# Shaping a minibinder for an Rrf2 family regulator

The target is an Rrf2 family transcriptional regulator from Bacillota, or possibly one domain of it.

Target sequence: MVITLETDYAVRIMEVLATENSKVDARTIAEKAMVTQRFTLKILHKLVTAGLVVSFKGAHGGYTLAKASEQITLLEVIEAVEGPYMFSRCQQKAYSCDHSGTSSCRFHEIYNEVTVLVRDKLSSYTFADVLPQGRGSVGSNEESAPKNSVKA

The starting minibinder, 93 residues long: DEDEEEEEMRKKYKEKRKKMKEKFEKKFKEAGMSEDDYEEFINLNMGEDEEYEDFYRELGIDIDDFDDVMEKDFKMMEKMVKRMIEQHKKRRQ

Structure prediction before any mutation:
Amino acid sequence: MVITLETDYAVRIMEVLATENSKVDARTIAEKAMVTQRFTLKILHKLVTAGLVVSFKGAHGGYTLAKASEQITLLEVIEAVEGPYMFSRCQQKAYSCDHSGTSSCRFHEIYNEVTVLVRDKLSSYTFADVLPQGRGSVGSNEESAPKNSVKA
Amino acid sequence: DEDEEEEEMRKKYKEKRKKMKEKFEKKFKEAGMSEDDYEEFINLNMGEDEEYEDFYRELGIDIDDFDDVMEKDFKMMEKMVKRMIEQHKKRRQ
Repeated sequence: MVITLETDYAVRIMEVLATENSKVDARTIAEKAMVTQRFTLKILHKLVTAGLVVSFKGAHGGYTLAKASEQITLLEVIEAVEGPYMFSRCQQKAYSCDHSGTSSCRFHEIYNEVTVLVRDKLSSYTFADVLPQGRGSVGSNEESAPKNSVKA
Repeated sequence: DEDEEEEEMRKKYKEKRKKMKEKFEKKFKEAGMSEDDYEEFINLNMGEDEEYEDFYRELGIDIDDFDDVMEKDFKMMEKMVKRMIEQHKKRRQ
């Protein structure tokens, strides 16, 4: 369960769009996200297909968030790139679990509970929560609670 | 006919891409990075030879601009590789 390189850059691209808060062309997005234009366009396509980004055509075209940054969850961006999150392979379509050949498997139930916990946690963060005001700081004083006194 | 000019251009781009792939592969090897890391990097940033021009055309990028876009991407890839190597070295310390 490792976030891919593609997902890391998708998060960066969304950060750029949320920070600019306006229409931005792909070249500018790629420059600010420090990735190639090809990579940027590939990711933007996935984000548009997922309904998280809107594209505008023409000489003054570009991209913008499809909805407010506080309405876009981290889970949505991850799933736009990776597909539905699942903790275990046995939760994917029909799987191949076979402990006893029964319709009920305790390990399947346990893994589903873990999946729900992870999905709930990832959906509790929006792009307004994790971005522009923060820095990827491992440092000194993290904001203890998800929602704290950042309004100062 | 017109297809011959396109084939010549494809051959040119394919050769440029080959040279850049060789350059980055060498840098990855010298830094002690895995072949899986190299392949992921190339796949995401360059893709396959037969699909790169279709990708740009599908996005409406003029064929006359392919050279410029490709060259800018190669320069960005050099920056990305430099960062990746630096990060890799820090992990080994």

The site on the target combines hydrophobic helix residues (L5, Y9, F39 and L41), basic ones (R27, R38 and K42) and a loop from M34 to T36. The binder faces it with helices 2, 3 and 4.

Every structure and outcome here is computed, and none is measured. Each round makes a set of swaps in the template, meaning the best binder so far.

## The patch around target L5

What does L44I+V69A do to helices 2 and 4? Predicted affinity falls, and the template stays. Binder L44 rests against target L5, E6 and F39, while V69 only grazes target Q37. Isoleucine branches closer to the backbone than leucine and may fit this patch less well, but the variant cannot be placed reliably, and either swap could be responsible.

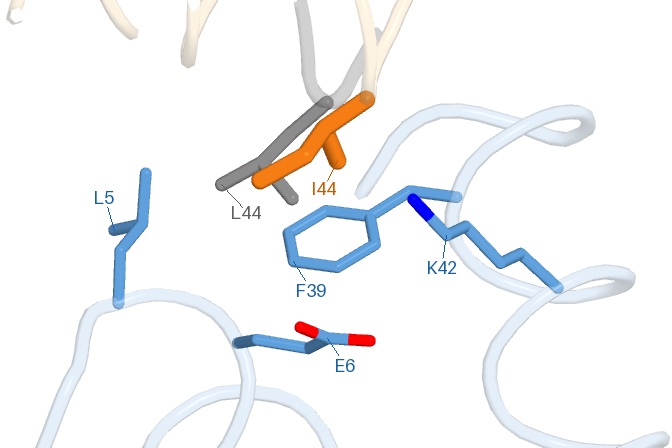
L44I beside target L5, E6, F39 and K42, with the old side chain in gray, the new in orange and target residues in blue. Here and below, any dashes link polar atoms that lie close in one sampled model; the discussion ignores those that don't recur across predictions.

How does the binder fare with E40H+L44F+Y56R+M77W? Computed binding goes down. In the template, E40 and L44 share target L5, Y56 brushes target R38, and M77 lies against target T36. Bulky rings might crowd these spots, and arginine might repel R38, though there is no dependable pose to check against.

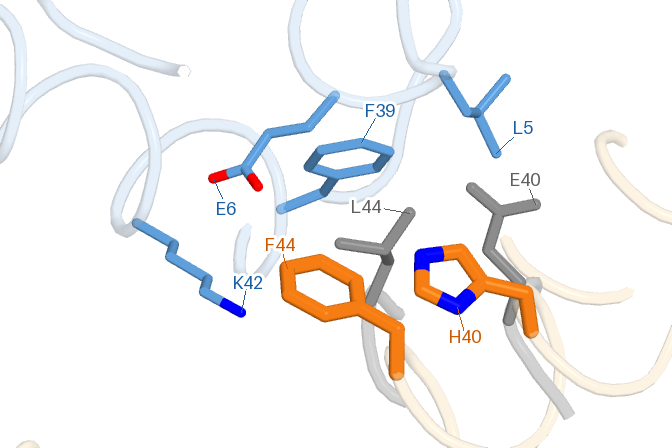
L44F and E40H laid onto the template's pose, near target L5, E6, F39 and K42.

## The helix that begins at target Q37

What happens with Y56T+D73Y, in helices 3 and 4? Predicted affinity falls sharply, and the binder's position becomes uncertain. Binder D73 nestles against target T36 and Q37 and hydrogen bonds to the backbone of Q37 and R38. The first turn of a helix exposes backbone NH groups, natural partners for a small, negative side chain. Tyrosine probably cannot cap the helix this way.

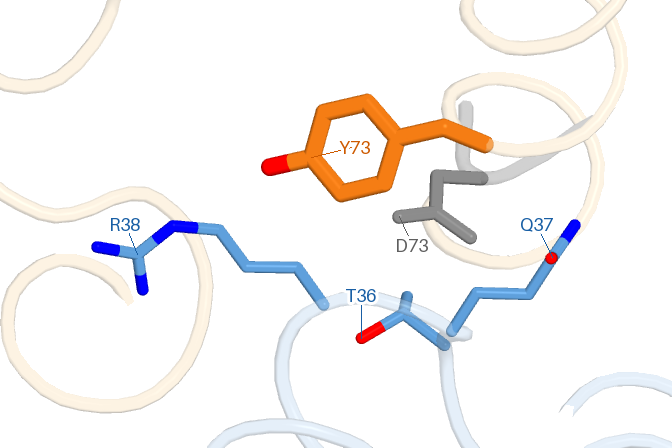
D73Y superimposed on the template's pose, with target T36, Q37 and R38.

And with E40D+D73N, in helices 2 and 4? This pair is expected to reduce affinity greatly, leaving no trustworthy pose. Binder position 40 has less reach toward target L5, while 73 keeps its size but loses its charge. That suggests the cap needs charge as well as shape, although E40D may share the blame.

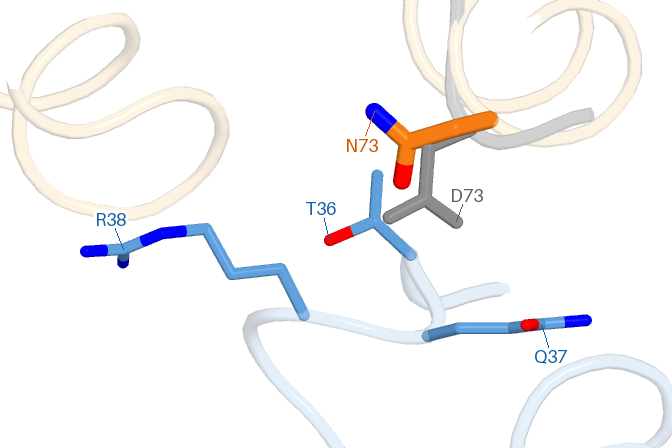
D73N next to target T36, Q37 and R38.

## Along the target's L41 face and the M34 loop

Where does L44V+Y56Q+L59W+M76W lead? Computed binding goes far down. Valine shortens the binder side chain covering target L5 and F39, while tryptophans replace L59, against target L41, and M76, along the target's M34 to T36 loop. A gap in one place and crowding in another are plausible, but the new contacts cannot be established.

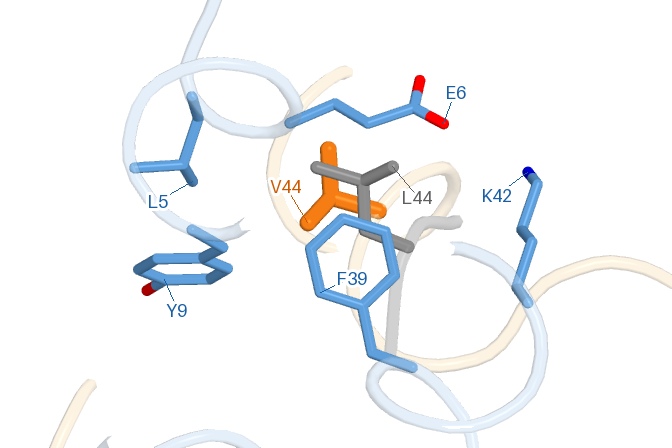
L44V among target L5, E6, Y9, F39 and K42.

What about L59F+V69M, in helices 3 and 4? Predicted affinity rises, and this becomes the template. Binder F59 keeps leucine's contact with target L41 and also reaches K42, while M69 settles against target Q37, which valine hardly met. The added packing, from either swap or both, seems to outweigh a lost hydrogen bond between binder R83 and the backbone of target M34.

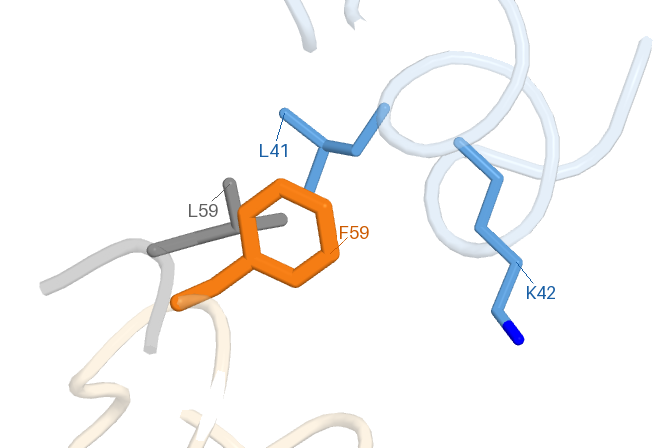
L59F alongside target L41 and K42.

How does the new template respond to F41Y+M76E? Predicted affinity drops steeply, with no convincing placement of the binder. Before the swaps, binder F41 in helix 2 touches target L5, and M76 in helix 4 covers target M34, V35 and T36. Burying a charge against that largely nonpolar loop is probably costly, though the tyrosine's effect cannot be separated out.

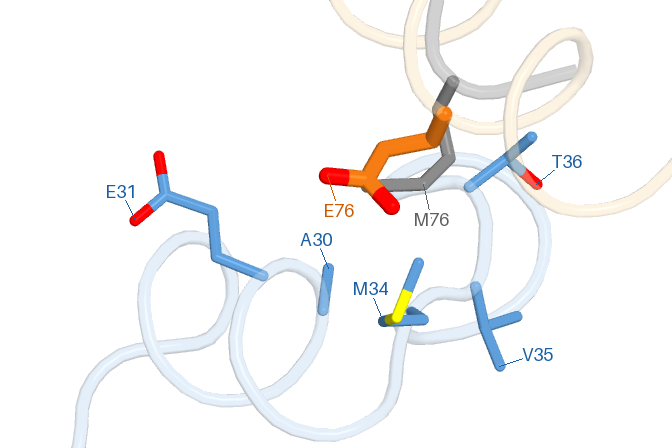
M76E laid onto the template's pose, by target A30, E31, M34, V35 and T36.

## Either side of target F39

What comes of L44S+Y52K+E58A+D73G? The set is expected to reduce affinity substantially, and its pose is unresolved. Binder Y52 has no lasting target contact at this stage, and E58 only skims target H45. The likelier causes are serine, too small and polar to cover target L5, Y9 and F39, and glycine, which has no side chain to cap the target helix.

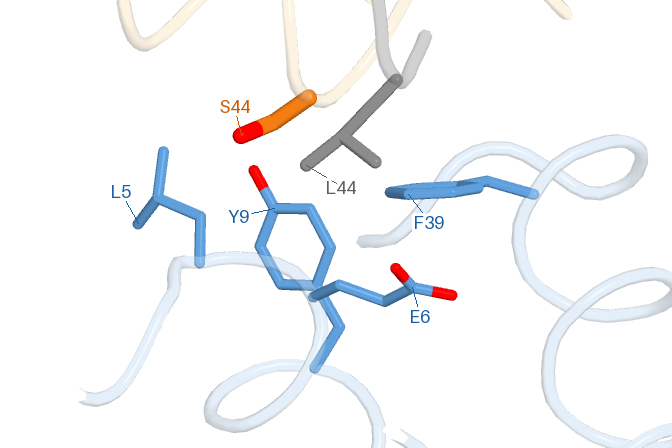
L44S facing target L5, E6, Y9 and F39.

Does E40D+D73P change the picture? Computed binding goes down heavily, again without a reliable pose. In this template both binder acids hydrogen bond to target backbone, E40 at L5 and D73 at Q37 and R38. Aspartate at 40 may fall short, while proline cannot replace a carboxylate and may also bend helix 4.

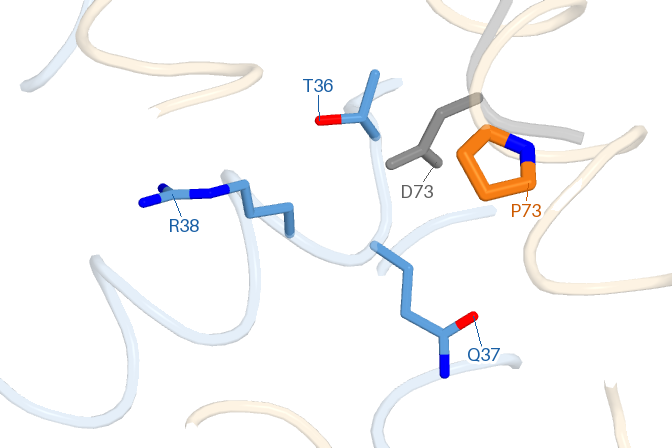
D73P with target T36, Q37 and R38.

## The edge of binder helix 3

What is the effect of D3E+F59Q, in helices 1 and 3? Predicted affinity holds about level, so the template keeps D3 and F59. Binder position 3 makes no regular contact either way. Q59 trades packing against target L41 and K42 for a hydrogen bond to target Y63, and binder Y52 picks up K42. Meanwhile, binder N45 loses its packing with target T36, and binder E51 and F55 let go of target R38. Gains and losses apparently cancel.

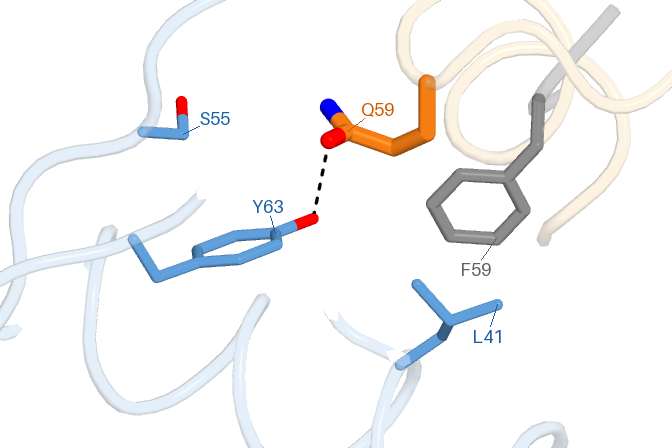
F59Q near target L41, S55 and Y63, with the old binder laid onto the new pose.

How about M20L+E58Q, in the same helices? Computed binding goes up, and both swaps are carried forward. The contacts do not explain why: binder position 20 has no steady partner on the target, and Q58 brushes target H45 as lightly as glutamate does.

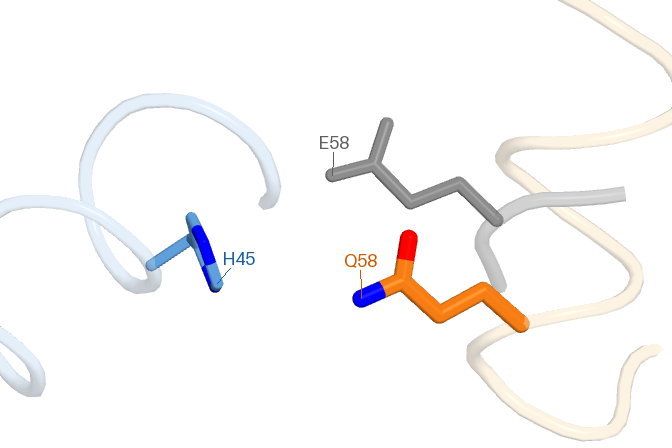
E58Q beside target H45.

## Target Y9 and the basic side chains

What follows from N45M+K72E, in helices 2 and 4? The pair is expected to enhance affinity and joins the template. Binder position 45 gives up a hydrogen bond to target T36 to lie against target Y9 and F39, aromatic rings that suit a flexible, nonpolar methionine. Binder K72 sits near the like charge of target R27, whereas E72 forms a salt bridge with it and hydrogen bonds to target Q37. Binder F41 also gains packing against target L5. Both swaps make chemical sense, but neither is tested alone.

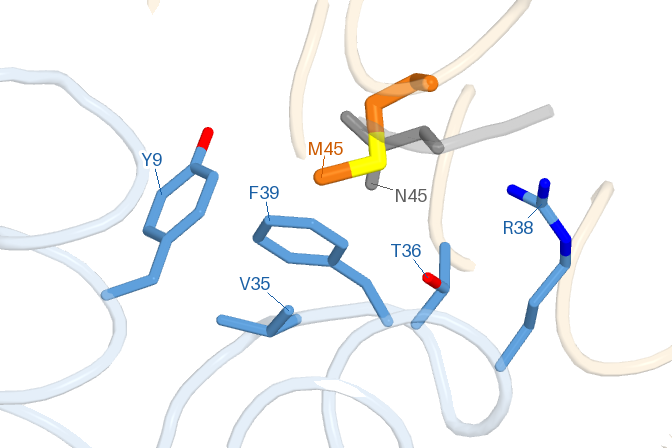
N45M amid target Y9, V35, T36, R38 and F39.

Which way does R10L+E48S+F55D+D68K move things? Predicted affinity rises, and all four swaps enter the template. Only binder position 55, in helix 3, is in steady contact. Its phenylalanine leans on target R38, L41 and K42, while aspartate forms salt bridges with R38 and K42. Target R38 also gains a backbone hydrogen bond with binder M45 and packing from F59. Charge pairing is a reasonable explanation, though the other swaps may contribute.

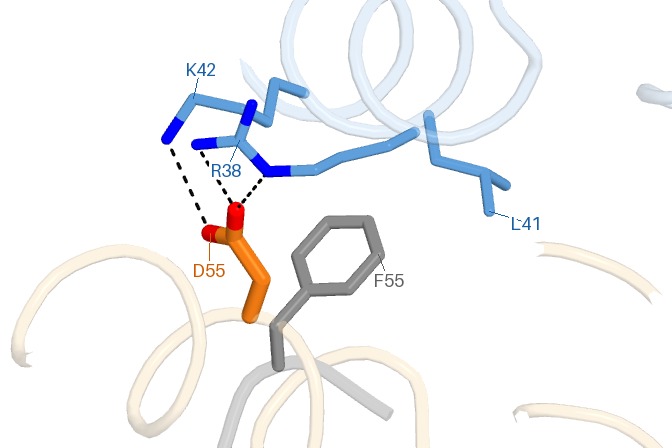
F55D with target R38, L41 and K42.

## Binder helix 4 and the target loop

What does E50A+R83H bring? Computed binding is essentially unchanged, and the template stands. Binder H83 in helix 4 rests on target M34, which arginine scarcely reaches, while position 50 in helix 3 has no persistent contact. The extra touch seems to count for little.

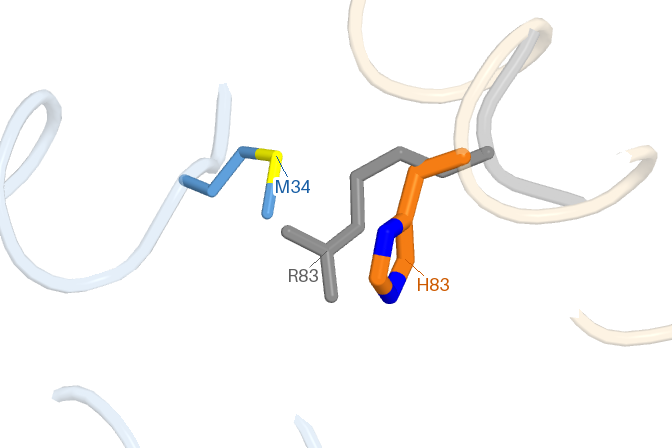
R83H next to target M34.

How does helix 4 take D73T+M76I? Predicted affinity falls a long way, and no clear binding position emerges. Threonine lacks the charge that binder D73 offers the backbone of target Q37 and R38, and isoleucine may follow the target loop less easily than methionine. Both also branch near the backbone, which helices tend to disfavor.

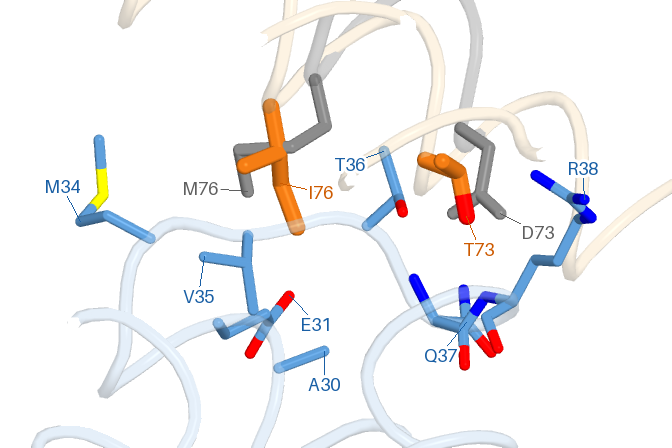
M76I and D73T overlaid on the template's pose, with target A30, E31 and M34 through R38.

## From target L5 to R38

What results from F41Y+L44H+G47Q+E51D, spanning helix 2 to helix 3? Computed binding goes down sharply. Binder Y41 still meets target L5, and Q47 in the loop gains a backbone hydrogen bond to target R38. However, H44 loses target Y9, the shorter D51 loses the salt bridge to R38, and binder M45 parts from Y9, R38 and F39. Damage to both the hydrophobic patch and the charge pairing probably explains the drop.

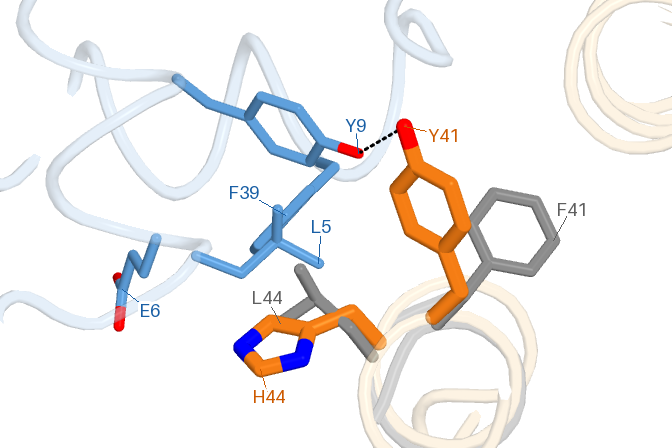
L44H and F41Y by target L5, E6, Y9 and F39, with the old binder laid onto the new pose.

And what of E40Q+L44I+E51R+Y52W, in helices 2 and 3? These swaps are expected to reduce affinity and are not kept. Binder Q40 loses the hydrogen bond to the backbone of target L5. I44 gains a backbone hydrogen bond to target R38 but misses Y9. Binder E51 and Y52 hold R38 through a salt bridge, hydrogen bonding and packing, and neither replacement keeps a steady contact. New packing between binder M45 and target T36 appears not to compensate.

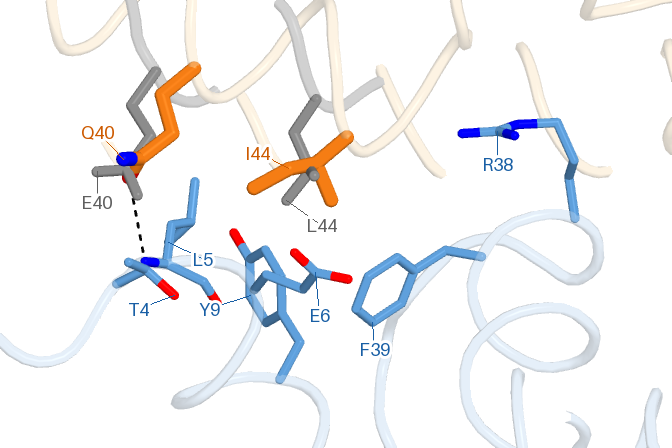
I44 and Q40, from L44I and E40Q, with target T4, L5, E6, Y9, R38 and F39.

## The whole interface

The best design carries L59F+V69M, M20L+E58Q, N45M+K72E and R10L+E48S+F55D+D68K. Its predicted binding is far better than the starting binder's, and its interface is modelled with confidence.

Final sequence: DEDEEEEEMLKKYKEKRKKLKEKFEKKFKEAGMSEDDYEEFINLMMGSDEEYEDDYRQFGIDIDDFDKMMEEDFKMMEKMVKRMIEQHKKRRQ

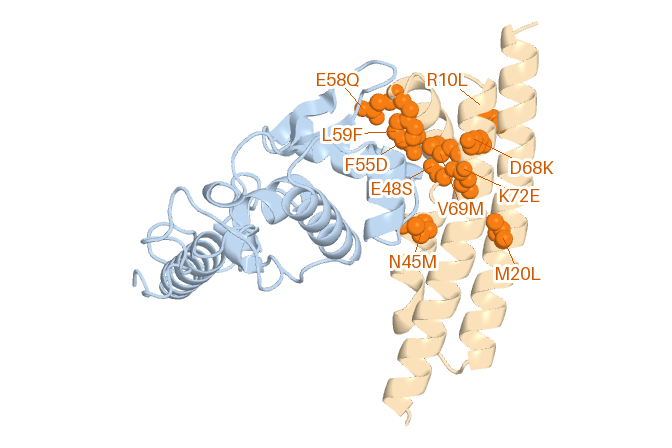
The final complex, with the target in pale blue, the binder in pale orange and side chains that differ from the start as orange spheres.

The predictions favor a binder that keeps D73 to cap the target helix at Q37 and R38, L44 to cover target L5, Y9 and F39, and M76 to follow the M34 to T36 loop. Every variant altering one of these positions fares worse, although none is a lone swap. Nonpolar binder residues F41, M45, M69, M77 and M80 extend the packing, and E40 reaches the backbone of target L5. Binder position 59 looks more flexible, accepting phenylalanine or glutamine.

Around that core, the predictions favor acids opposite the target's basic residues: E72 for R27, E51 for R38 with help from Y52, and D55 for R38 and K42. They argue against positive charges facing those residues, replacing the capping aspartate, reshaping the leucine at 44, or putting a charged, bulky or branched side chain at 76.